Side-chain substitutions in a minibinder against MazF

The site on MazF, an mRNA interferase from Pseudomonadaceae, is a mostly helical surface where leucines and alanines lie among charged groups and stretches of loop. A binder has to cover the nonpolar parts without stranding polar atoms, which give up their water on burial. Every structure here is computed, and changes in binding are predictions rather than laboratory measurements.

Target sequence: MMRITEAVRKQLKPGDLIRIALDPTVGSETQKTRPCIVLTEQALNAVSRTIIVVPLSTGSGPIMRLFPVLDPTQNDCGMHGSAVVTQMRALDPVARQGQWLGRVTDPAFLDAVRLNLAATLGITLDLLDPR

Starting binder, of 91 residues: NKKEKKELKKQLKMIKKIEKFVENGFKGKDELLEQAKEVVESSSGYNKFLANLVVALLLSVLKAKSKESAEKIVKTRGGAIAEEVKDRLKQ

Predicted starting complex, target first:
Amino acid sequence: MMRITEAVRKQLKPGDLIRIALDPTVGSETQKTRPCIVLTEQALNAVSRTIIVVPLSTGSGPIMRLFPVLDPTQNDCGMHGSAVVTQMRALDPVARQGQWLGRVTDPAFLDAVRLNLAATLGITLDLLDPR
Amino acid sequence: NKKEKKELKKQLKMIKKIEKFVENGFKGKDELLEQAKEVVESSSGYNKFLANLVVALLLSVLKAKSKESAEKIVKTRGGAIAEEVKDRLKQ
């Protein structure tokens, strides 16, 4: 595991797995320190102090099965859980003393997370439009 | 409630059409895309969110690098969506 310094943040890219504190939070917001998937492009992370992430959760419930599930074989650091896209966060990983864990190695999983988010935003038909 | 169940049945049919699309070697893409648009446009409320997940499934299939990868996507993601739809049909 590697502490996320400013230099590390500038290299973060979609599919990177980090461990980061989500607190402070309120209400039903996902809490504690959790593995998260980085969504923002490297070029943006290099110039923005905040990144956008999606937390992994091992919780259960009816809607939980609708989120993409990361299998330990789909990454190089043994992470698992549901990518809860409705709990996405914009966070400063340096200030929150985050740790880089590794990467999602299955590009189909990363695509599934992105498309799941598009579905929650109601924009999947726009993605089908051939122009 | 009857309208909602009709919407959910359309979604199950659409998932099966996506499965057959993969099985037949990705033939009939344009017709499938039009059918997917109709499913979303005819759905409302929470069912519209589920319909958007069905379109996300189709998009994942269209981006797949191989037939084997597409089959895995349908089995896993398609299966999860279908289970949610089936459970809501029972209510």
């Amino acid at each position: 595991m590697m502490r996320i310094t400013e230099a590390v943040r500038k290299q973060l890219k979609p599919g990177d797995l980090i461990r980061i504190a989500l607190d402070p939070t309120v209400g039903s917001e996902t809490q504690k320190t959790r593995p998260c998937i980085v969504l923002t492009e490297q070029a943006l992370n290099a110039v923005s102090r905040t990144i956008i992430v999606v937390p992994l959760s091992t919780g259960s419930g009816p809607i939980m099965r609708l989120f993409p599930v990361l299998d330990p074989t789909q990454n190089d650091c043994g992470m698992h859980g549901s990518a809860v896209v409705t709990q996405m966060r914009a966070l400063d990983p340096v200030a929150r003393q985050g740790q880089w864990l590794g990467r999602v190695t299955d590009p189909a999983f990363l695509d599934a997370v992105r498309l799941n988010l598009a579905a929650t935003l109601g924009i999947t038909l726009d993605l089908l439009d051939p122009r | 409630n009857k309208k909602e169940k009709k919407e959910l049945k359309k979604q199950l049919k659409m998932i099966k059409k996506i499965e057959k699309f993969v099985e037949n070697g990705f033939k009939g893409k344009d017709e499938l895309l039009e059918q997917a648009k109709e499913v979303v446009e005819s759905s409302s409320g929470y069912n519209k969110f589920l319909a958007n997940l069905v379109v996300a499934l189709l998009l994942s299939v269209l981006k797949a690098k191989s037939k084997e990868s597409a089959e895995k996507i349908v089995k896993t993601r398609g299966g999860a969506i279908a289970e949610e739809v089936k459970d809501r049909l029972k209510q």

Each mutant is built from the best design so far, called the reference, and compared with it. All substitutions are in the binder.

1. Methionine goes in place of both Leu62, which grazes the target's Leu128, and Glu84, which forms a salt bridge with its Arg65 and rests on its Leu66. The mutant scores far below the reference and has no reliable predicted placement. Losing the charge pair may contribute, but the two substitutions cannot be separated.

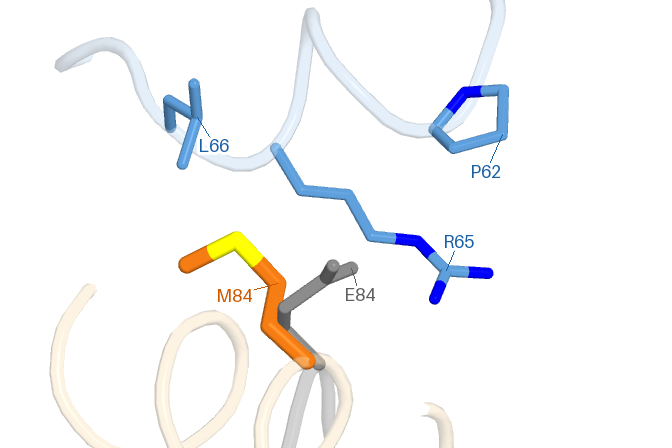
Methionine in place of Glu84 near the target's Pro62, Arg65 and Leu66, with the old side chain gray, the new one orange and target residues blue. Throughout, dashed lines are the polar contacts of just the one model drawn; the discussion ignores those that don't recur across predictions.

2. This mutant has aspartate in place of Glu41, at the fringe of the target's Leu125, and valine in place of Leu59, which lies against its Leu115, Leu127 and Leu128. It scores below the reference. Asp41 remains marginal, while the shorter Val59 no longer reaches Leu127, so thinner coverage of the leucine cluster is a plausible cause.

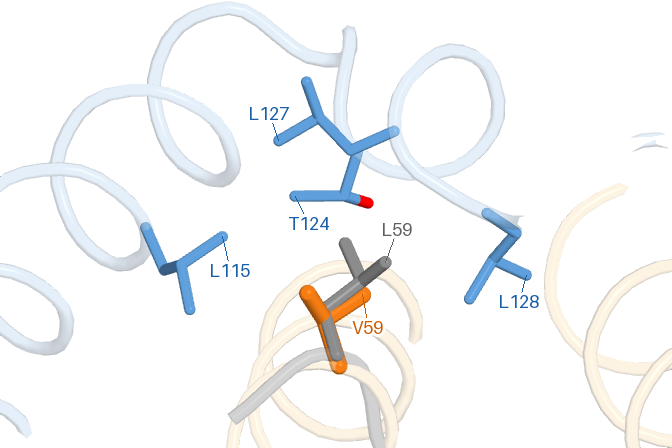
Valine in place of Leu59, with the target's Leu115, Leu127 and Leu128.

3. Phenylalanine in place of Val55 is paired with tryptophan in place of Ser60. The valine sits against the target's Thr124, Leu125 and Leu128, and the serine just brushes its Leu115. The pair scores far below the reference, leaving the binding geometry uncertain. One or both rings may be too large for the space between the helices.

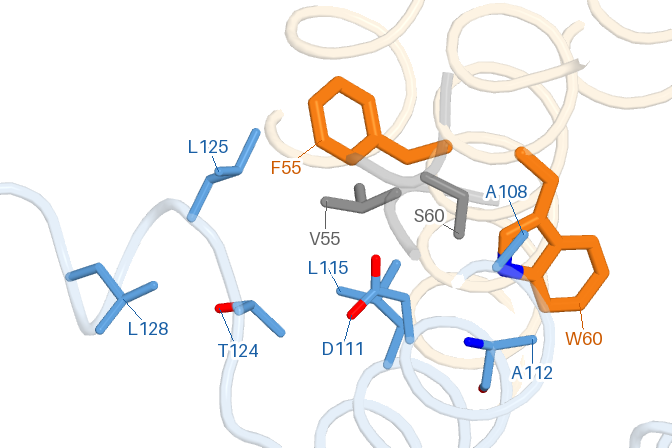
Phenylalanine in place of Val55 and tryptophan in place of Ser60, near the target's Leu115, Thr124, Leu125 and Leu128.

4. Glutamine goes in place of Ala80, a helix 4 residue in slight contact with the target's Arg65 and Leu66. The result scores below the reference. Gln80 hydrogen-bonds to the backbone of the target's Arg65 and Phe67, but the binder's Asn52 loses touch with the target's Gly122. The new bonds may come at the price of a poorer fit elsewhere.

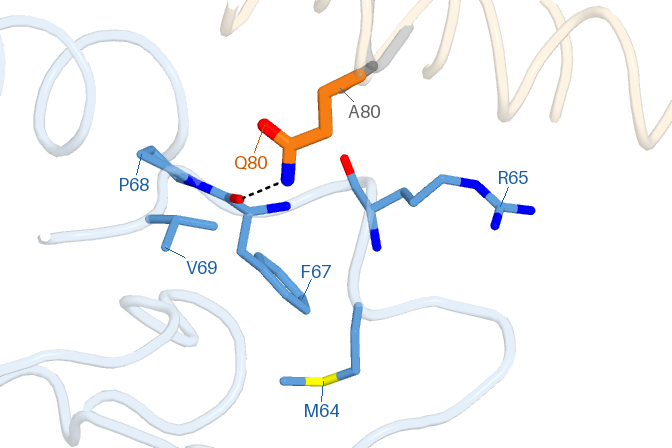
Glutamine in place of Ala80, beside the target's Arg65 and Phe67.

5. Here glutamine stands in place of Asn52 and lysine in place of Glu83. Asn52, in helix 3, touches the target's Ala119 and Gly122 and hydrogen-bonds to its Thr124, while Glu83 skims its Arg65. This mutant scores far below the reference. Gln52 keeps only Ala119, Lys83 brings a positive charge near Arg65, and binder helix 2 loses its contacts with the target's Leu125 and Leu128. The longer amide may disturb the seating of this end of the site.

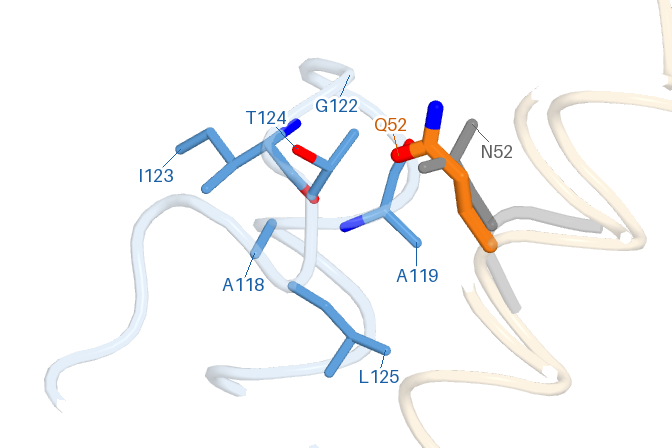
Glutamine in place of Asn52, with the target's Ala119, Gly122 and Thr124.

6. Serine goes in place of Leu53, which covers the target's Leu66 and Ala119. The mutant scores below the reference. Ser53 hardly reaches Ala119 and leaves Leu66 altogether, suggesting that a small hydroxyl side chain cannot replace the leucine's nonpolar surface.

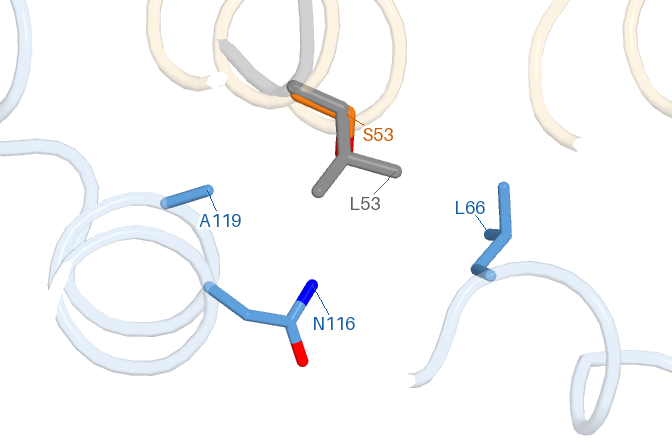
Serine in place of Leu53, near the target's Leu66 and Ala119.

7. Histidine in place of Asn52 alters the residue that meets the target's Ala119, Gly122 and Thr124. It scores above the reference and is carried forward. His52 keeps both packing contacts and a hydrogen bond to Thr124, although the backbone hydrogen bond is gone. The contacts do not explain the gain, but a flat, polar ring may fit well against small residues such as alanine and glycine.

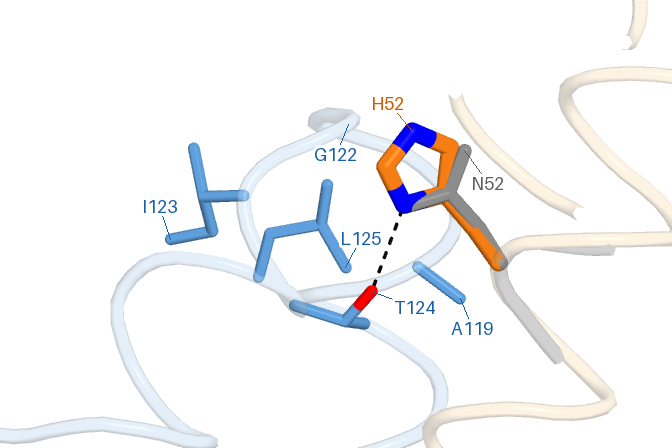
Histidine in place of Asn52, with the target's Ala119, Gly122 and Thr124.

8. This mutant carries methionine in place of both Lys37 and His52, valine in place of Ser60 and glutamine in place of Ile81. Lys37 leans on the target's Leu125, His52 bonds to its Thr124, and Ser60 and Ile81 graze its Leu115 and Leu66, respectively. The combination scores far below the reference, with no dependable model of the complex. Methionine cannot reproduce histidine's hydrogen bonding, though any of the four could be responsible.

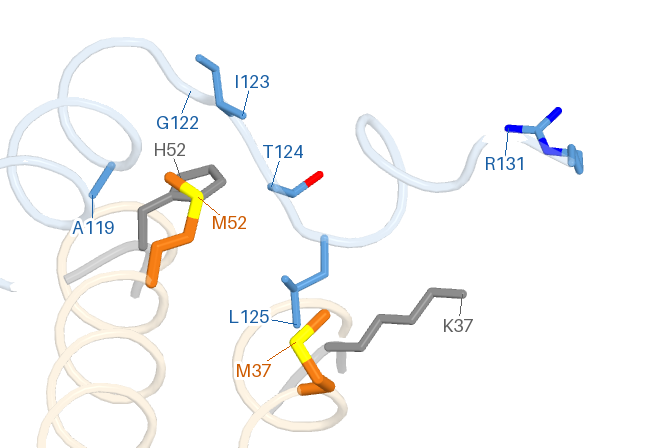
Methionine in place of His52 and Lys37, near the target's Gly122, Thr124 and Leu125.

9. Tyrosine goes in place of Lys63, the salt-bridge partner of the target's Asp111, and phenylalanine in place of Ala80, at the edge of its Arg65 and Leu66. Together they score below the reference. Tyr63 now lies on the target's Leu115 and Phe80 on Arg65. The added packing may not repay the lost charge pair, or position 80 may simply prefer a small residue.

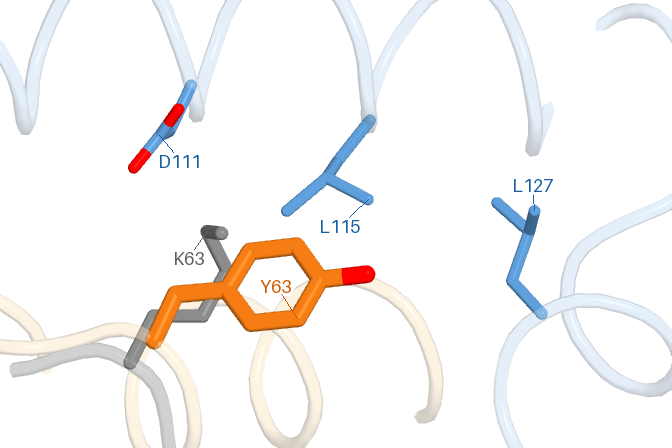
Tyrosine in place of Lys63, with the target's Asp111 and Leu115.

10. Phenylalanine in place of Glu41 accompanies valine in place of Asp87. The glutamate is only just in touch with the target's Leu125, and the aspartate pairs with its Arg65. The mutant scores below the reference. Phe41 settles on Leu125, but Val87 scarcely meets Arg65, and the lost salt bridge possibly outweighs the new nonpolar contact.

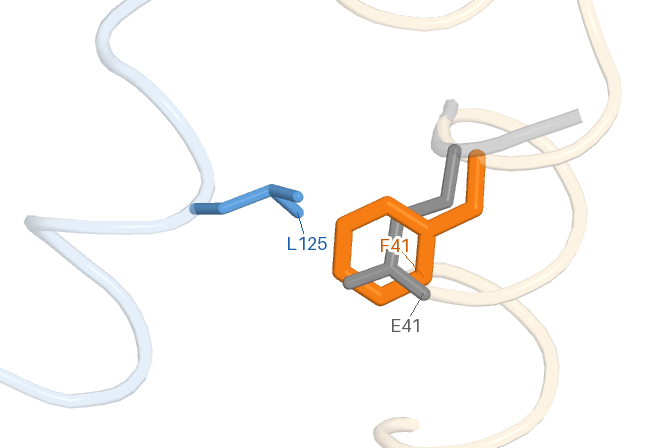
Phenylalanine in place of Glu41, beside the target's Leu125.

11. Tryptophan goes in place of His52, which lies over the target's Ala119 and Gly122 and bonds to its Thr124. This single substitution scores far below the reference, and the binder cannot be placed with confidence. A spot that accommodates histidine's five-membered ring probably lacks room for a fused double ring.

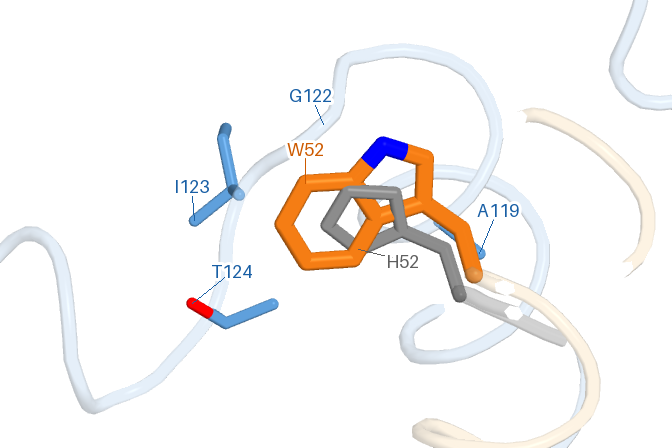
Tryptophan in place of His52, near the target's Ala119, Gly122 and Thr124.

12. Isoleucine goes in place of Leu33, which rests on the target's Leu128, and lysine in place of Glu83, on the margin of its Arg65. The mutant scores about level with the reference, which stays unchanged. Ile33 keeps the Leu128 contact, and Lys83 lies along Arg65 despite their like charges. That tolerance hints that Gln52 was the larger problem in mutant 5.

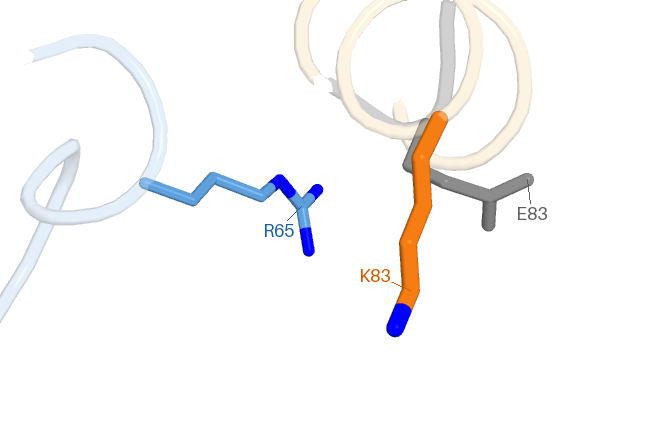
Lysine in place of Glu83, beside the target's Arg65.

13. Arginine in place of His52 comes with methionine in place of Lys63, changing the partners of the target's Thr124 and Asp111, respectively. The pair scores far below the reference. Arg52 still touches the target's Ala119 and Gly122 but makes no bond to Thr124, and Met63 meets Asp111 without a complementary charge. The binder's Val40 and Val55 also lose contacts, suggesting a shift along the target's leucines.

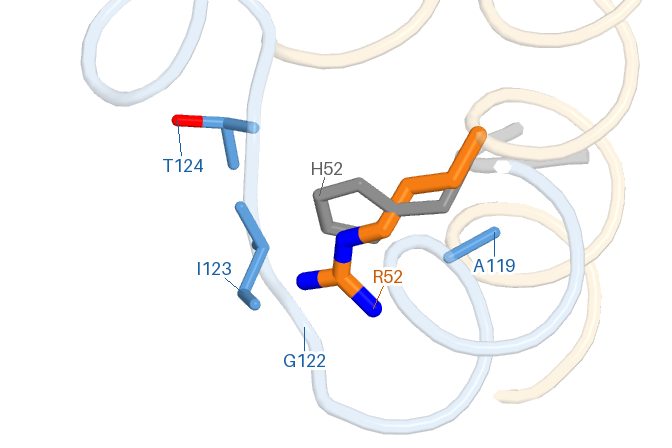
Arginine in place of His52, with the target's Ala119, Gly122 and Thr124.

14. The substitutions are lysine in place of Leu33, isoleucine in place of Val55, glutamate in place of Ala56 and tyrosine in place of Glu84. On the target, Leu33 touches Leu128; Val55 touches Thr124, Leu125 and Leu128; Ala56 touches Leu115; and Glu84 pairs with Arg65 and rests on Leu66. The mutant scores above the reference, and all four are carried forward. Lys33 and Ile55 keep the old contacts. Glu56 adds a hydrogen bond to the target's Asn116, and Tyr84 trades the salt bridge for packing across its Pro62, Arg65 and Leu66. These two look the likeliest contributors, though neither is tested alone.

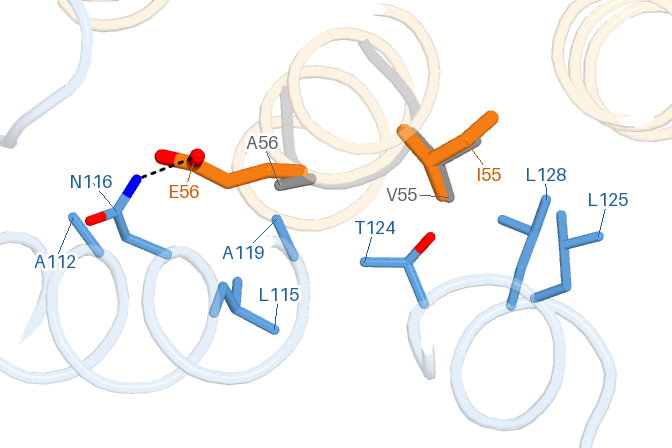
Glutamate in place of Ala56 and isoleucine in place of Val55, near the target's Leu115, Asn116, Leu125 and Leu128.

15. Lysine goes in place of Arg77, which hydrogen-bonds to the backbone of the target's Arg65, Leu66 and Phe67 and lies against its Phe67 and Pro68. The mutant scores far below the reference and yields no trustworthy arrangement. Since the charge is preserved, the important feature is probably arginine's flat guanidinium group, which can donate to several carbonyls at once.

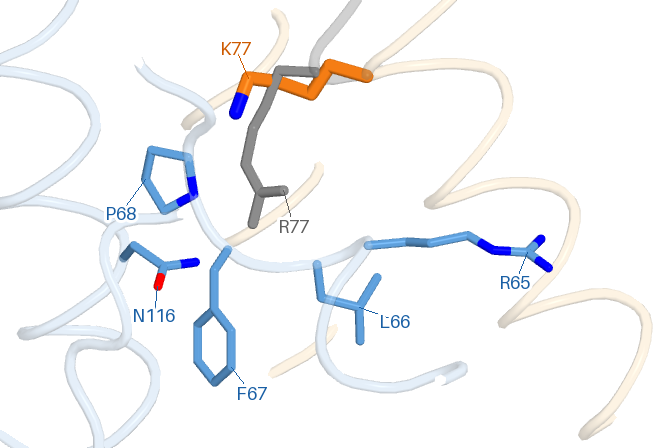
Lysine in place of Arg77, by the target's Arg65, Leu66, Phe67 and Pro68.

16. Valine returns in place of Ile55, which contacts the target's Thr124, Leu125 and Leu128, and leucine goes in place of Ser60, which brushes its Leu115. This pair scores above the reference and replaces it. Val55 gives up Leu128, while Leu60 spreads over the target's Asp111, Ala112 and Leu115. Leucine plausibly fills space that serine left open, though the smaller residue at 55 may also help.

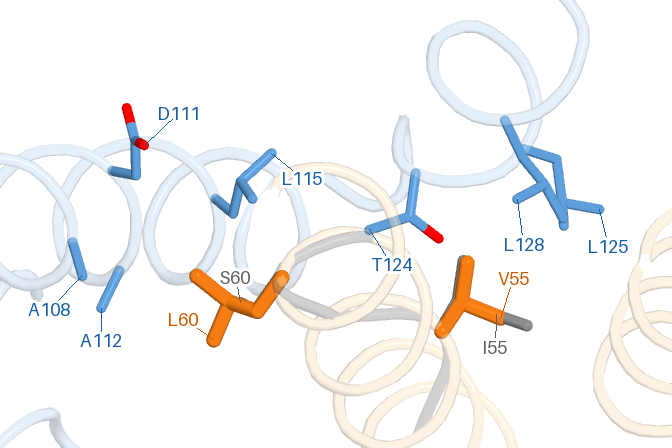
Valine in place of Ile55 and leucine in place of Ser60, with the target's Asp111, Ala112, Leu115 and Leu125.

17. Arginine goes in place of Tyr84, whose ring spans the target's Pro62, Arg65 and Leu66. It scores far below the reference, and the predicted complex is unreliable. The substitution removes the ring and puts a positive charge close to Arg65, and either could be costly.

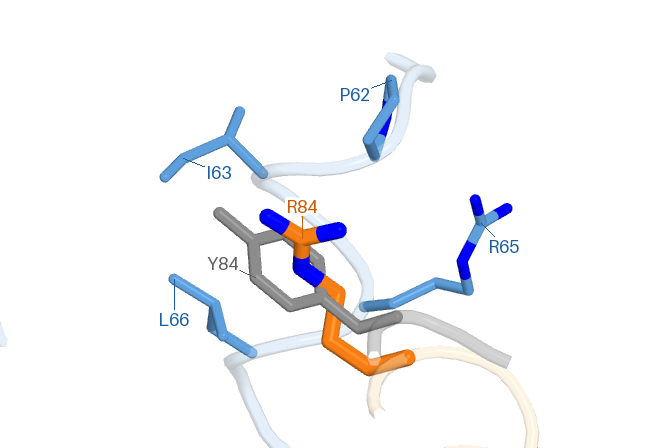
Arginine in place of Tyr84, near the target's Pro62, Arg65 and Leu66.

18. This mutant has leucine in place of Lys37, isoleucine in place of Leu53, and tyrosine in place of both Glu83 and Asp87. Lys37 touches the target's Leu125 and now pairs with its Asp129, Leu53 covers its Leu66, and the two acids meet its Arg65, Asp87 through a salt bridge. The set scores far below the reference. Both salt bridges disappear, Ile53 makes only glancing contacts, and the binder's His52 loses its bond to the target's Thr124. Tyr83 on Arg65 and Tyr87 on the target's Pro62 apparently cannot compensate.

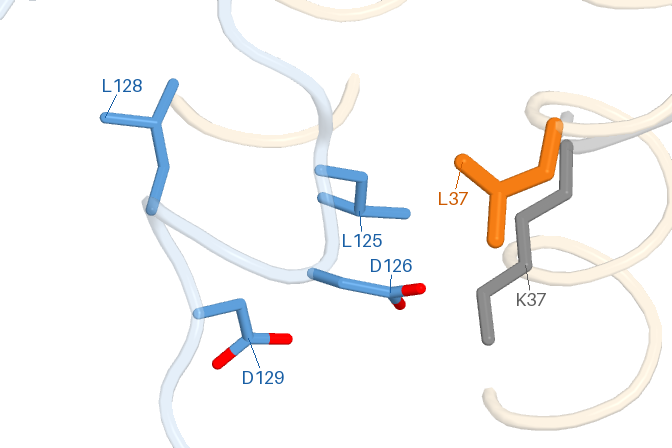
Leucine in place of Lys37, with the target's Leu125 and Asp129.

19. Alanine goes in place of Lys27, a loop residue with no lasting target contact. The mutant scores about the same as the reference and is not kept. Ala27 is likewise clear of the target, which probably explains the indifference.

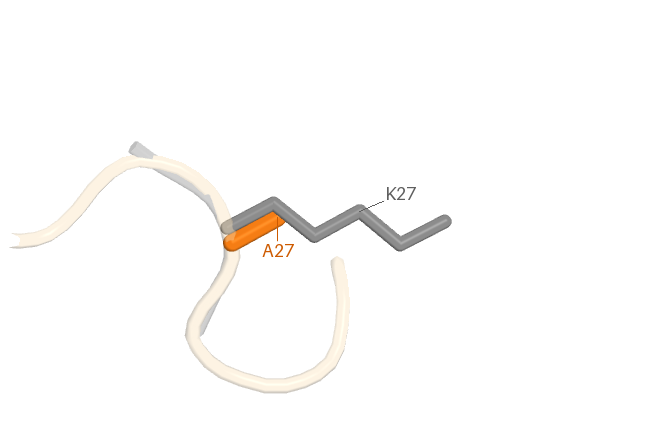
Alanine in place of Lys27, with no target residue near enough to be drawn.

The best design is mutant 16, which differs from the start by Lys33, His52, Glu56, Leu60 and Tyr84. It scores far above the starting binder, and its interface is predicted with confidence.

Final sequence: NKKEKKELKKQLKMIKKIEKFVENGFKGKDELKEQAKEVVESSSGYNKFLAHLVVELLLLVLKAKSKESAEKIVKTRGGAIAEYVKDRLKQ

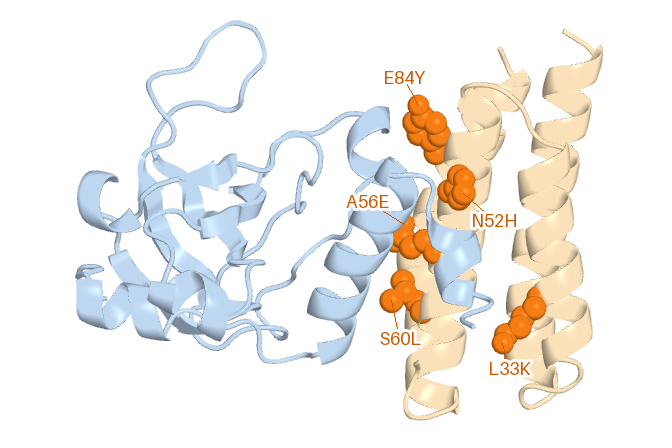
The final complex, with the target pale blue, the binder pale orange and side chains that differ from the start as orange spheres.

Against this target, the predictions favor a nonpolar face on binder helix 3, with Leu53 on the target's Leu66, and Val55, Leu59 and Leu60 along the surface formed by its Leu115, Leu125, Leu127 and Leu128. They also favor two precisely shaped polar residues: histidine at binder position 52, bonded to the target's Thr124, and arginine at 77, bonded to the backbone around its Leu66.

Supported only in combination with other substitutions are Leu60, Glu56 facing the target's Asn116, Tyr84 across its Pro62, Arg65 and Leu66, and the salt bridges from Lys37 to its Asp129 and from Asp87 to its Arg65. The predictions argue against tryptophan or long, flexible side chains at binder position 52, serine at 53, lysine at 77, glutamine at 80 and arginine at 84. More tentatively, they also discourage shortening Leu59 or placing large rings at 55 and 60 together.